# Shaping a minibinder against an NTF2 domain-containing protein

The target, an NTF2 domain-containing protein from leotiomyceta: MTQVTEDTLTKISTDAATDFVQSFYPALQASRSTIASFYTPPPTLCKILFNGNVVADGPSVQEIFAKQMPTTHYEVQAYDCQIINMNYPGLDASSGATGGSRPLSGRAVARNMSILVTVSGSVRFGEERDPGGLSNRGFSETFVLVPNPQSDGHGGRAAGKKHWLIQSQNFRLVV

The starting minibinder, 63 residues long: MRRFKRTKKSKYLGKEVEVDVTIEEDDNGDRRIVEAYIRDDNGKLTKVEAVLLKDKVYVIMEI

Computed backbone of the complex, before any changes:
Amino acid sequence: MTQVTEDTLTKISTDAATDFVQSFYPALQASRSTIASFYTPPPTLCKILFNGNVVADGPSVQEIFAKQMPTTHYEVQAYDCQIINMNYPGLDASSGATGGSRPLSGRAVARNMSILVTVSGSVRFGEERDPGGLSNRGFSETFVLVPNPQSDGHGGRAAGKKHWLIQSQNFRLVV
Amino acid sequence: MRRFKRTKKSKYLGKEVEVDVTIEEDDNGDRRIVEAYIRDDNGKLTKVEAVLLKDKVYVIMEI
């Protein structure tokens, strides 16, 4: 892997993590009807843990938030990312996927990679009423983001499609 | 609209807990938790925010 290709993958993964964090937490707060669209859809498996409890899929997360979860306020304090798989199946390989006899562009390789995103910060559930009535609790979570095969459309069909989807999520409150 | 009580198992802060929940069911059969407590090993109850989805209880945070 050349220096230029590695820098391109790093930039793509960093931009993906930033865009994800900047859109996902606002959706949990204010656009709860869009939550399921962040997750890999069935039949693709999606592993979701919430304080050790299994949540079945993205639509289930959306139902929890949209119908039952009190108002939430997230303060993301830190996030980081790393590329963890350069051979993610389930997205079309570029036309040169048959053995790599020629170099692939960083964007073509990025369509076959997965990204680990780690996030930490604080969260408050419920409306603030008085100084002692609400408590913030630290949280941390990890995500595995995978390429969205439906974002491969050209032109307007791909408009508004997320490029990266949650394949796994592990959310934990911290002390 | 009716209310009833259940004891359910869940996990919270990495530990398995028993959760005493009061569930409200509306005329459409939709259920939600209106009050929940977790019980520790000594039998002490701590009030929590919790959510019900398809008979599973998800403890959110102590209140």

Binder strands 1, 4 and 5 meet a site that includes the target's N51–A56 loop, a helix bearing I64 and Q68, and the nonpolar residues F50, M69, P70 and F125. Every structure and effect described here is computed rather than measured. Each variant is compared with the parent sequence, the best design so far.

## Strand 1 and the nonpolar patch

Binder K11 rests on target G52 and forms a backbone hydrogen bond to N53, while binder R31 has no steady partner. What do K11M and R31E do together?

Result: The pair is predicted to be neutral and is not kept. M11 retains both contacts and adds packing on target N53, while E31 grazes target Q68. A backbone bond probably needs no particular side chain.

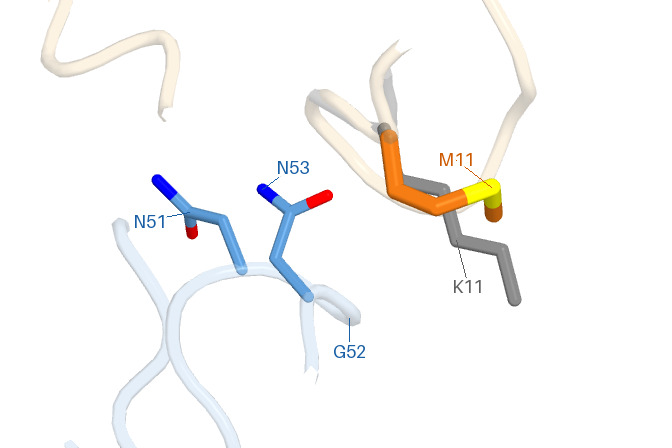
K11M beside target N51, G52 and N53, with the old side chain gray, the new one orange and the target's residues blue. Dashes in these pictures mark polar contacts in a single prediction; the discussion ignores those that don't recur across predictions.

Binder V51 lies against target I64 and Q68, and binder I60 against target F50, M69 and F125. How do V51Y and I60Y fare?

Result: Predicted binding is weaker, and the binder cannot be placed reliably. One or both rings may be too bulky.

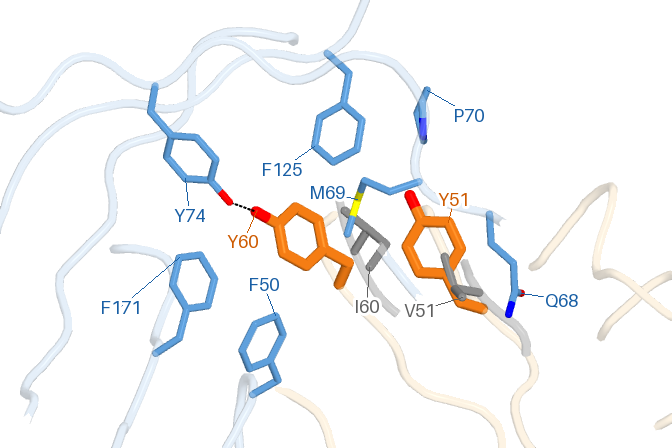
I60Y and V51Y among target F50, Q68, M69 and F125.

Binder E49 touches target P70. What happens when E49L removes its charge?

Result: Predicted binding hardly changes, so E49 stays. Leucine reaches target F125 as well as P70, but packing lost at binder L13 and Y58 may offset the gain.

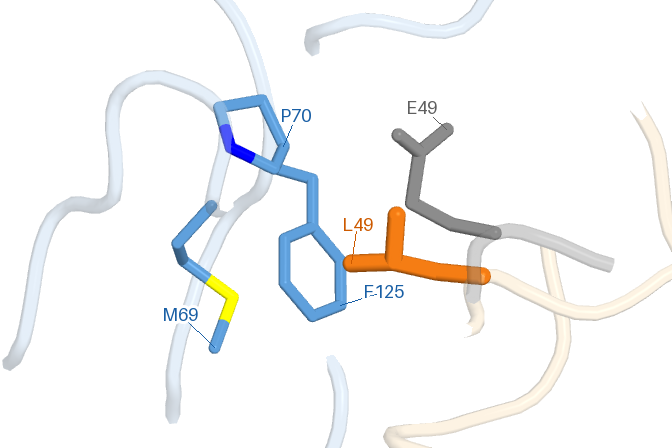
E49L near target M69, P70 and F125.

The backbone of binder L52 hydrogen-bonds to target Q68. What if L52F accompanies E49A, which shortens the side chain on target P70?

Result: The combination is predicted to be deleterious, with no dependable bound arrangement. Either substitution could be responsible.

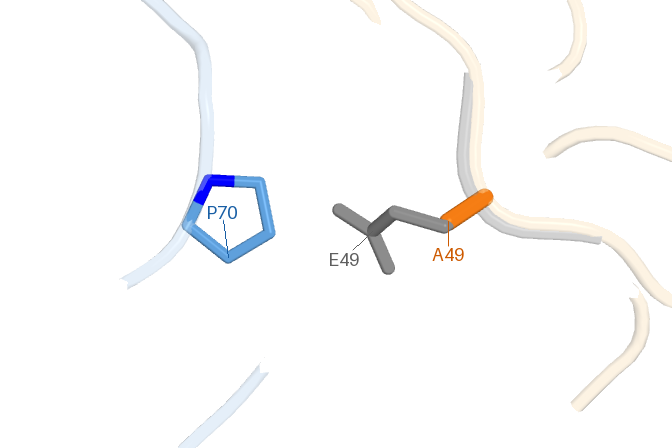
E49A by target P70, with the variant laid onto the earlier design's pose.

Binder S10 hydrogen-bonds to target N53. How does S10H compare?

Result: It is predicted to be neutral and is left behind. The binder sits differently and H10 finds no lasting contact, suggesting that the serine's bond is dispensable.

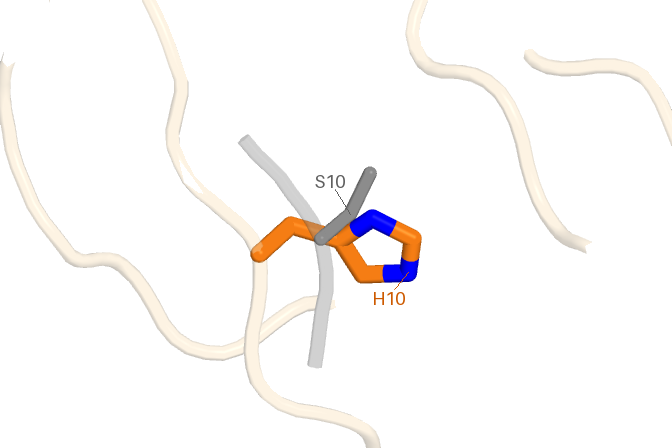
S10H, with the old binder laid onto the new pose.

What about pairing E49I, beside target P70, with I60V, which trims the side chain touching target F50, M69 and F125?

Result: Predicted binding is much stronger, and both substitutions enter the parent sequence. I49 adds target F125, while V60 keeps the isoleucine's partners. The backbones of binder V59 and V60 now hydrogen-bond to target N51. Valine may let strand 5 settle closer while I49 covers nonpolar surface, but their contributions cannot be separated.

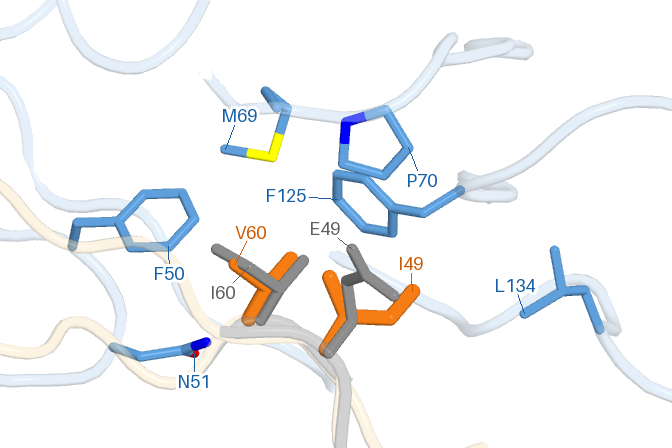
I60V and E49I with target F50, N51, M69, P70 and F125.

## The loop after strand 1, and strands 4 and 5

Binder G14 sits in a loop without a steady target contact. What does G14N bring?

Result: It is predicted to be deleterious. N14 only brushes target R172, and binder V59 loses its backbone bond to target N51, a possible source of the cost.

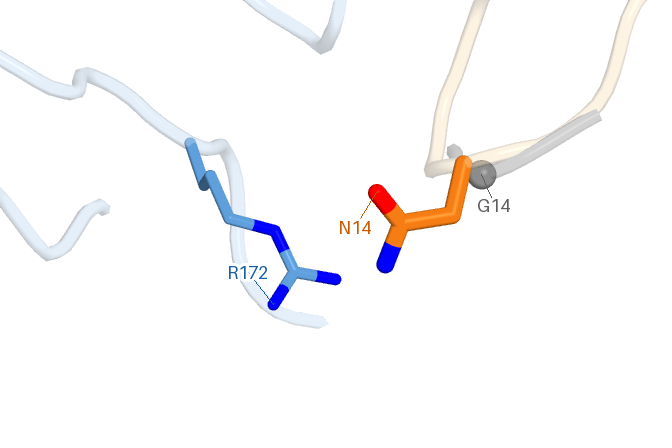
G14N near target R172.

Binder L53 leans on target S60, E63 and I64, and binder M61 on target F125, R137 and L173. What follows from L53I with M61F?

Result: Predicted binding is much weaker, and no convincing complex emerges. The branching of isoleucine or the rigid phenyl ring may fit poorly.

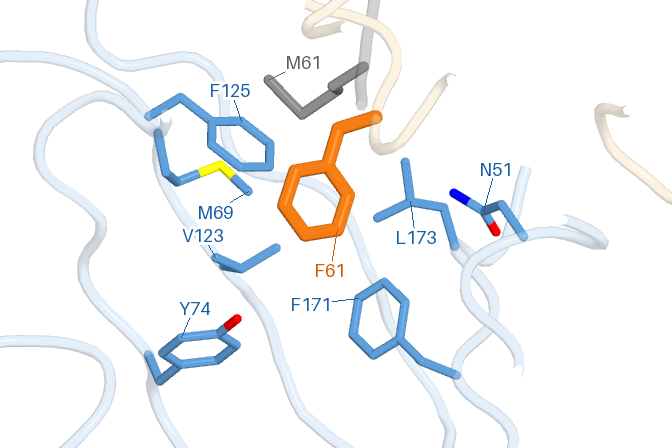
M61F among target V123, F125, F171 and L173.

Binder I49 contacts target P70 and F125. Binder Y58 touches target N53, V55 and I64 and hydrogen-bonds to the V54 backbone. How do I49Y and Y58F perform?

Result: Together they are predicted to be strongly deleterious, leaving the binder's placement uncertain. Phenylalanine lacks tyrosine's bonding hydroxyl, though added bulk at position 49 could also be to blame.

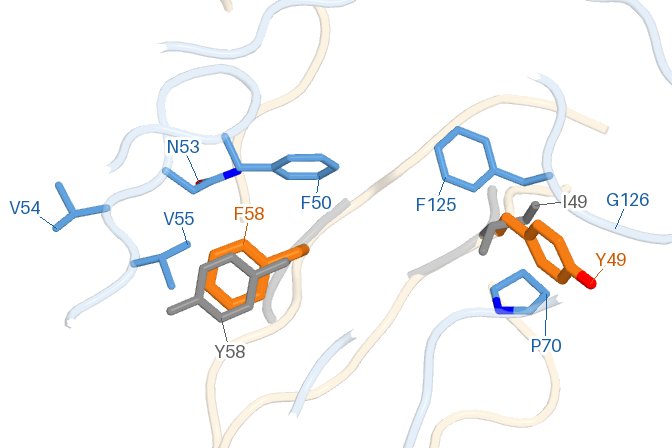
Y58F and I49Y with target N53, V54, V55, P70 and F125.

Binder S10 now only skims target N53, while binder V60 meets target F50, M69 and F125 and bonds to N51. What is the effect of S10A with V60I?

Result: Modelled binding is far weaker, without a reliable pose. Since position 10 tolerates histidine in the starting design, the restored isoleucine is the likelier cause, although it is not tested alone.

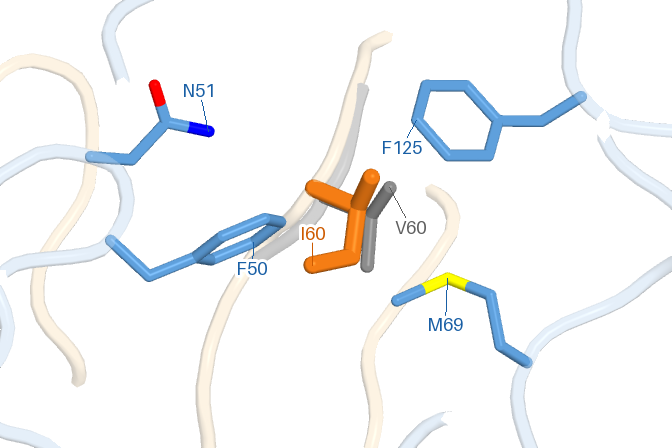
V60I near target F50, N51, M69 and F125, with the variant laid onto the earlier design's pose.

Binder K11 adjoins target G52 and N53, and binder M61 spans target F125, R137 and L173. What if K11N and M61Q put amides in both places?

Result: The predicted effect is neutral, and neither is kept. N11 adds hydrogen bonds to target G52 and N53, and Q61 bonds to the backbone of target S135. Binder E62, however, loses a salt bridge to target R137. New bonds may bring little when they replace bonds to water.

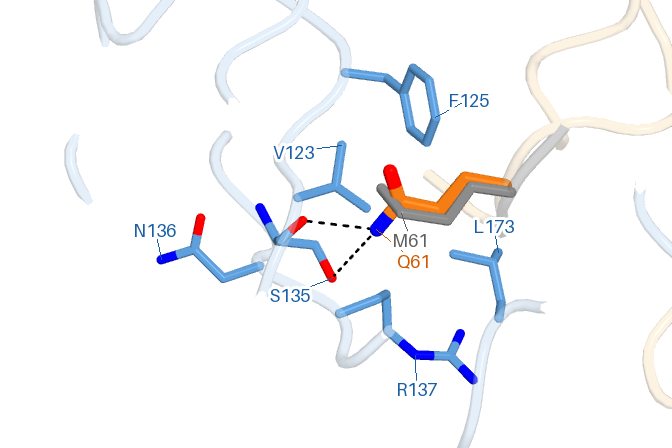
M61Q beside target F125, S135, R137 and L173.

Binder I63 makes glancing contact with target L134. How does I63H fare alongside K11Y, next to target G52 and N53?

Result: Predicted binding is about the same, so the parent sequence stands. H63 has no steady partner, and the salt bridge from binder E62 disappears again. Y11 preserves the lysine's contacts, reinforcing the idea that this position works through its backbone.

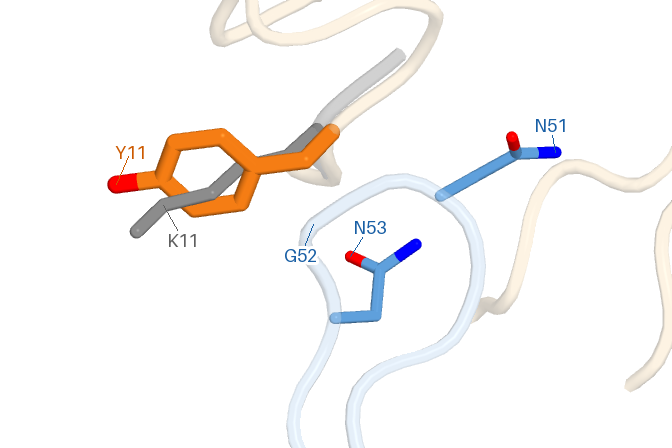
K11Y beside target N51, G52 and N53.

Binder I49 covers target P70 and F125, and binder V51 covers target I64 and Q68. What do the conservative substitutions I49M and V51L do?

Result: They are predicted to be deleterious. M49 keeps the same partners, but L51 trades target I64 for M69, which binder V60 no longer touches. The longer side chains may disturb their neighbours' packing.

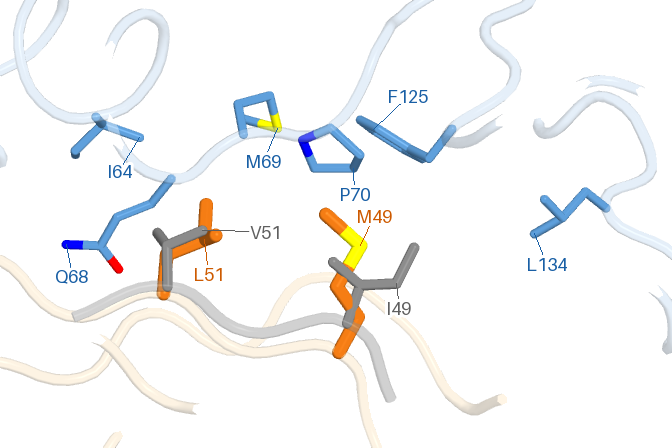
I49M and V51L with target I64, Q68, M69, P70 and F125.

Binder L53 lies along target S60, E63 and I64, and binder M61 against target F125, R137 and L173. What happens when L53S and M61A shrink both?

Result: Predicted binding is stronger, and this variant becomes the parent sequence. S53 retains only target I64, and A61 only target F125. Binder V60 loses its bond to target N51, but binder Y58 gains packing on target F50 and V54. Less bulk at one or both positions may let the tyrosine seat better.

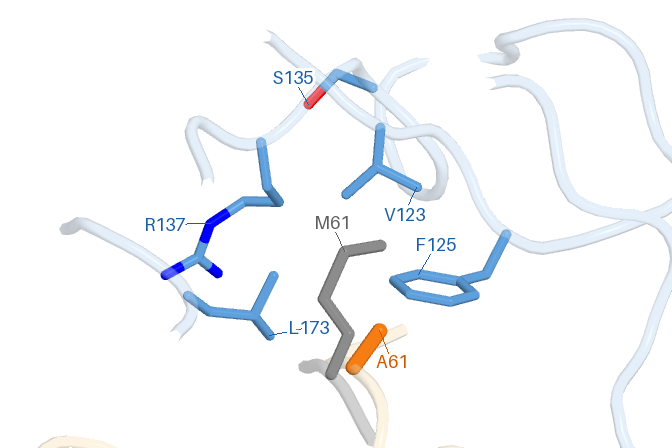
M61A near target F125, R137 and L173.

Binder G14 now lightly touches target R172, and binder V60 still rests on target F50, M69 and F125. What comes of G14Y with V60W?

Result: The pair is predicted to be strongly deleterious. Y14 engages target N51, G52 and N170, and W60 reaches target I64 and F65 while leaving F125. Binder Y58 loses its packing on target F50 and V54, so the added contacts may come at the expense of overall fit.

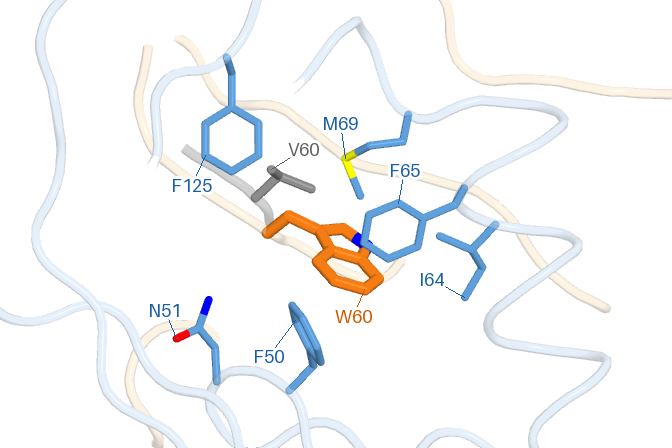
V60W among target F50, I64, F65, M69 and F125.

With binder G14 grazing target R172, what does G14N alone do in the current parent sequence?

Result: This time it is predicted to be beneficial and is carried forward. N14 hydrogen-bonds to target R172, whose side chain is a good donor for an amide oxygen. The two backgrounds differ only by L53S and M61A, which may position the loop to make that bond.

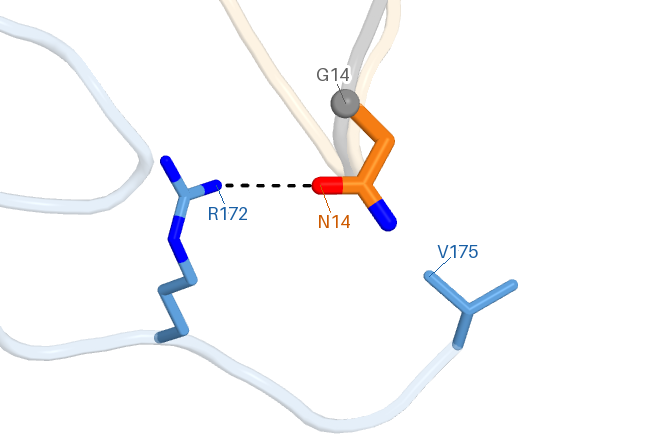
G14N with target R172 and V175.

Binder S53 touches target I64, while binder Y58 lies across target F50, N53, V54 and V55 and bonds to the V54 backbone. How do S53T and Y58F compare?

Result: Predicted binding is much weaker. T53 still touches target I64, but F58 loses both the hydrogen bond and its contact with target F50. Both variants containing Y58F do badly, which implicates the hydroxyl, although neither isolates it.

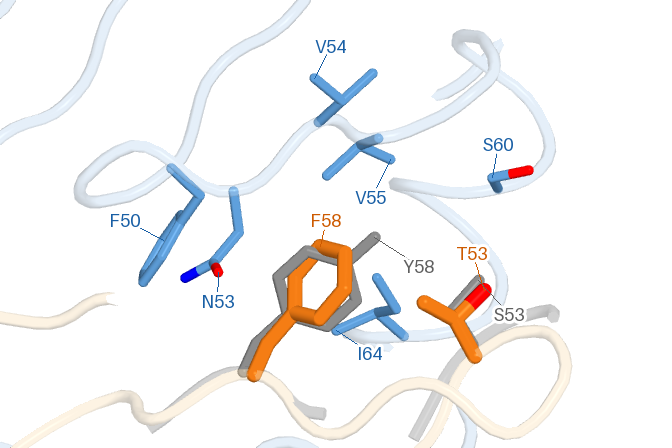
Y58F and S53T with target F50, N53, V54, V55 and I64.

## The whole interface

The best design carries G14N, E49I, L53S, I60V and M61A, and its predicted binding is much stronger than that of the starting minibinder.

Its sequence: MRRFKRTKKSKYLNKEVEVDVTIEEDDNGDRRIVEAYIRDDNGKLTKVIAVLSKDKVYVVAEI

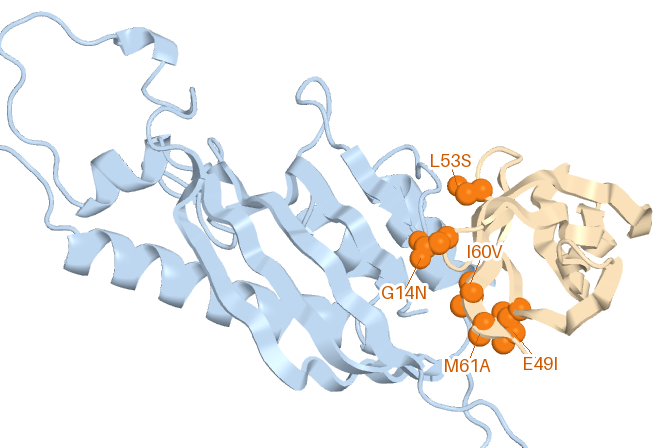
The final complex, target pale blue and binder pale orange, with side chains that differ from the start as orange spheres.

The predictions favor compact nonpolar side chains at the centre of the binder's interface: I49 on target P70, V51 on target I64 and Q68, and V60 on target M69 and F125. They also favor tyrosine at binder position 58, where it both packs and bonds to the backbone of target V54.

Around this core, small residues at binder positions 53 and 61 are preferred as a pair, and in their presence asparagine at 14 can bond to target R172. Binder position 11 bonds through its backbone and accepts varied side chains.

The predictions argue against removing the hydroxyl of binder Y58, enlarging positions 51 or 60, or placing aromatic rings at 49 or 61, though each warning rests on paired substitutions. This target appears to reward close fit more than extra bulk.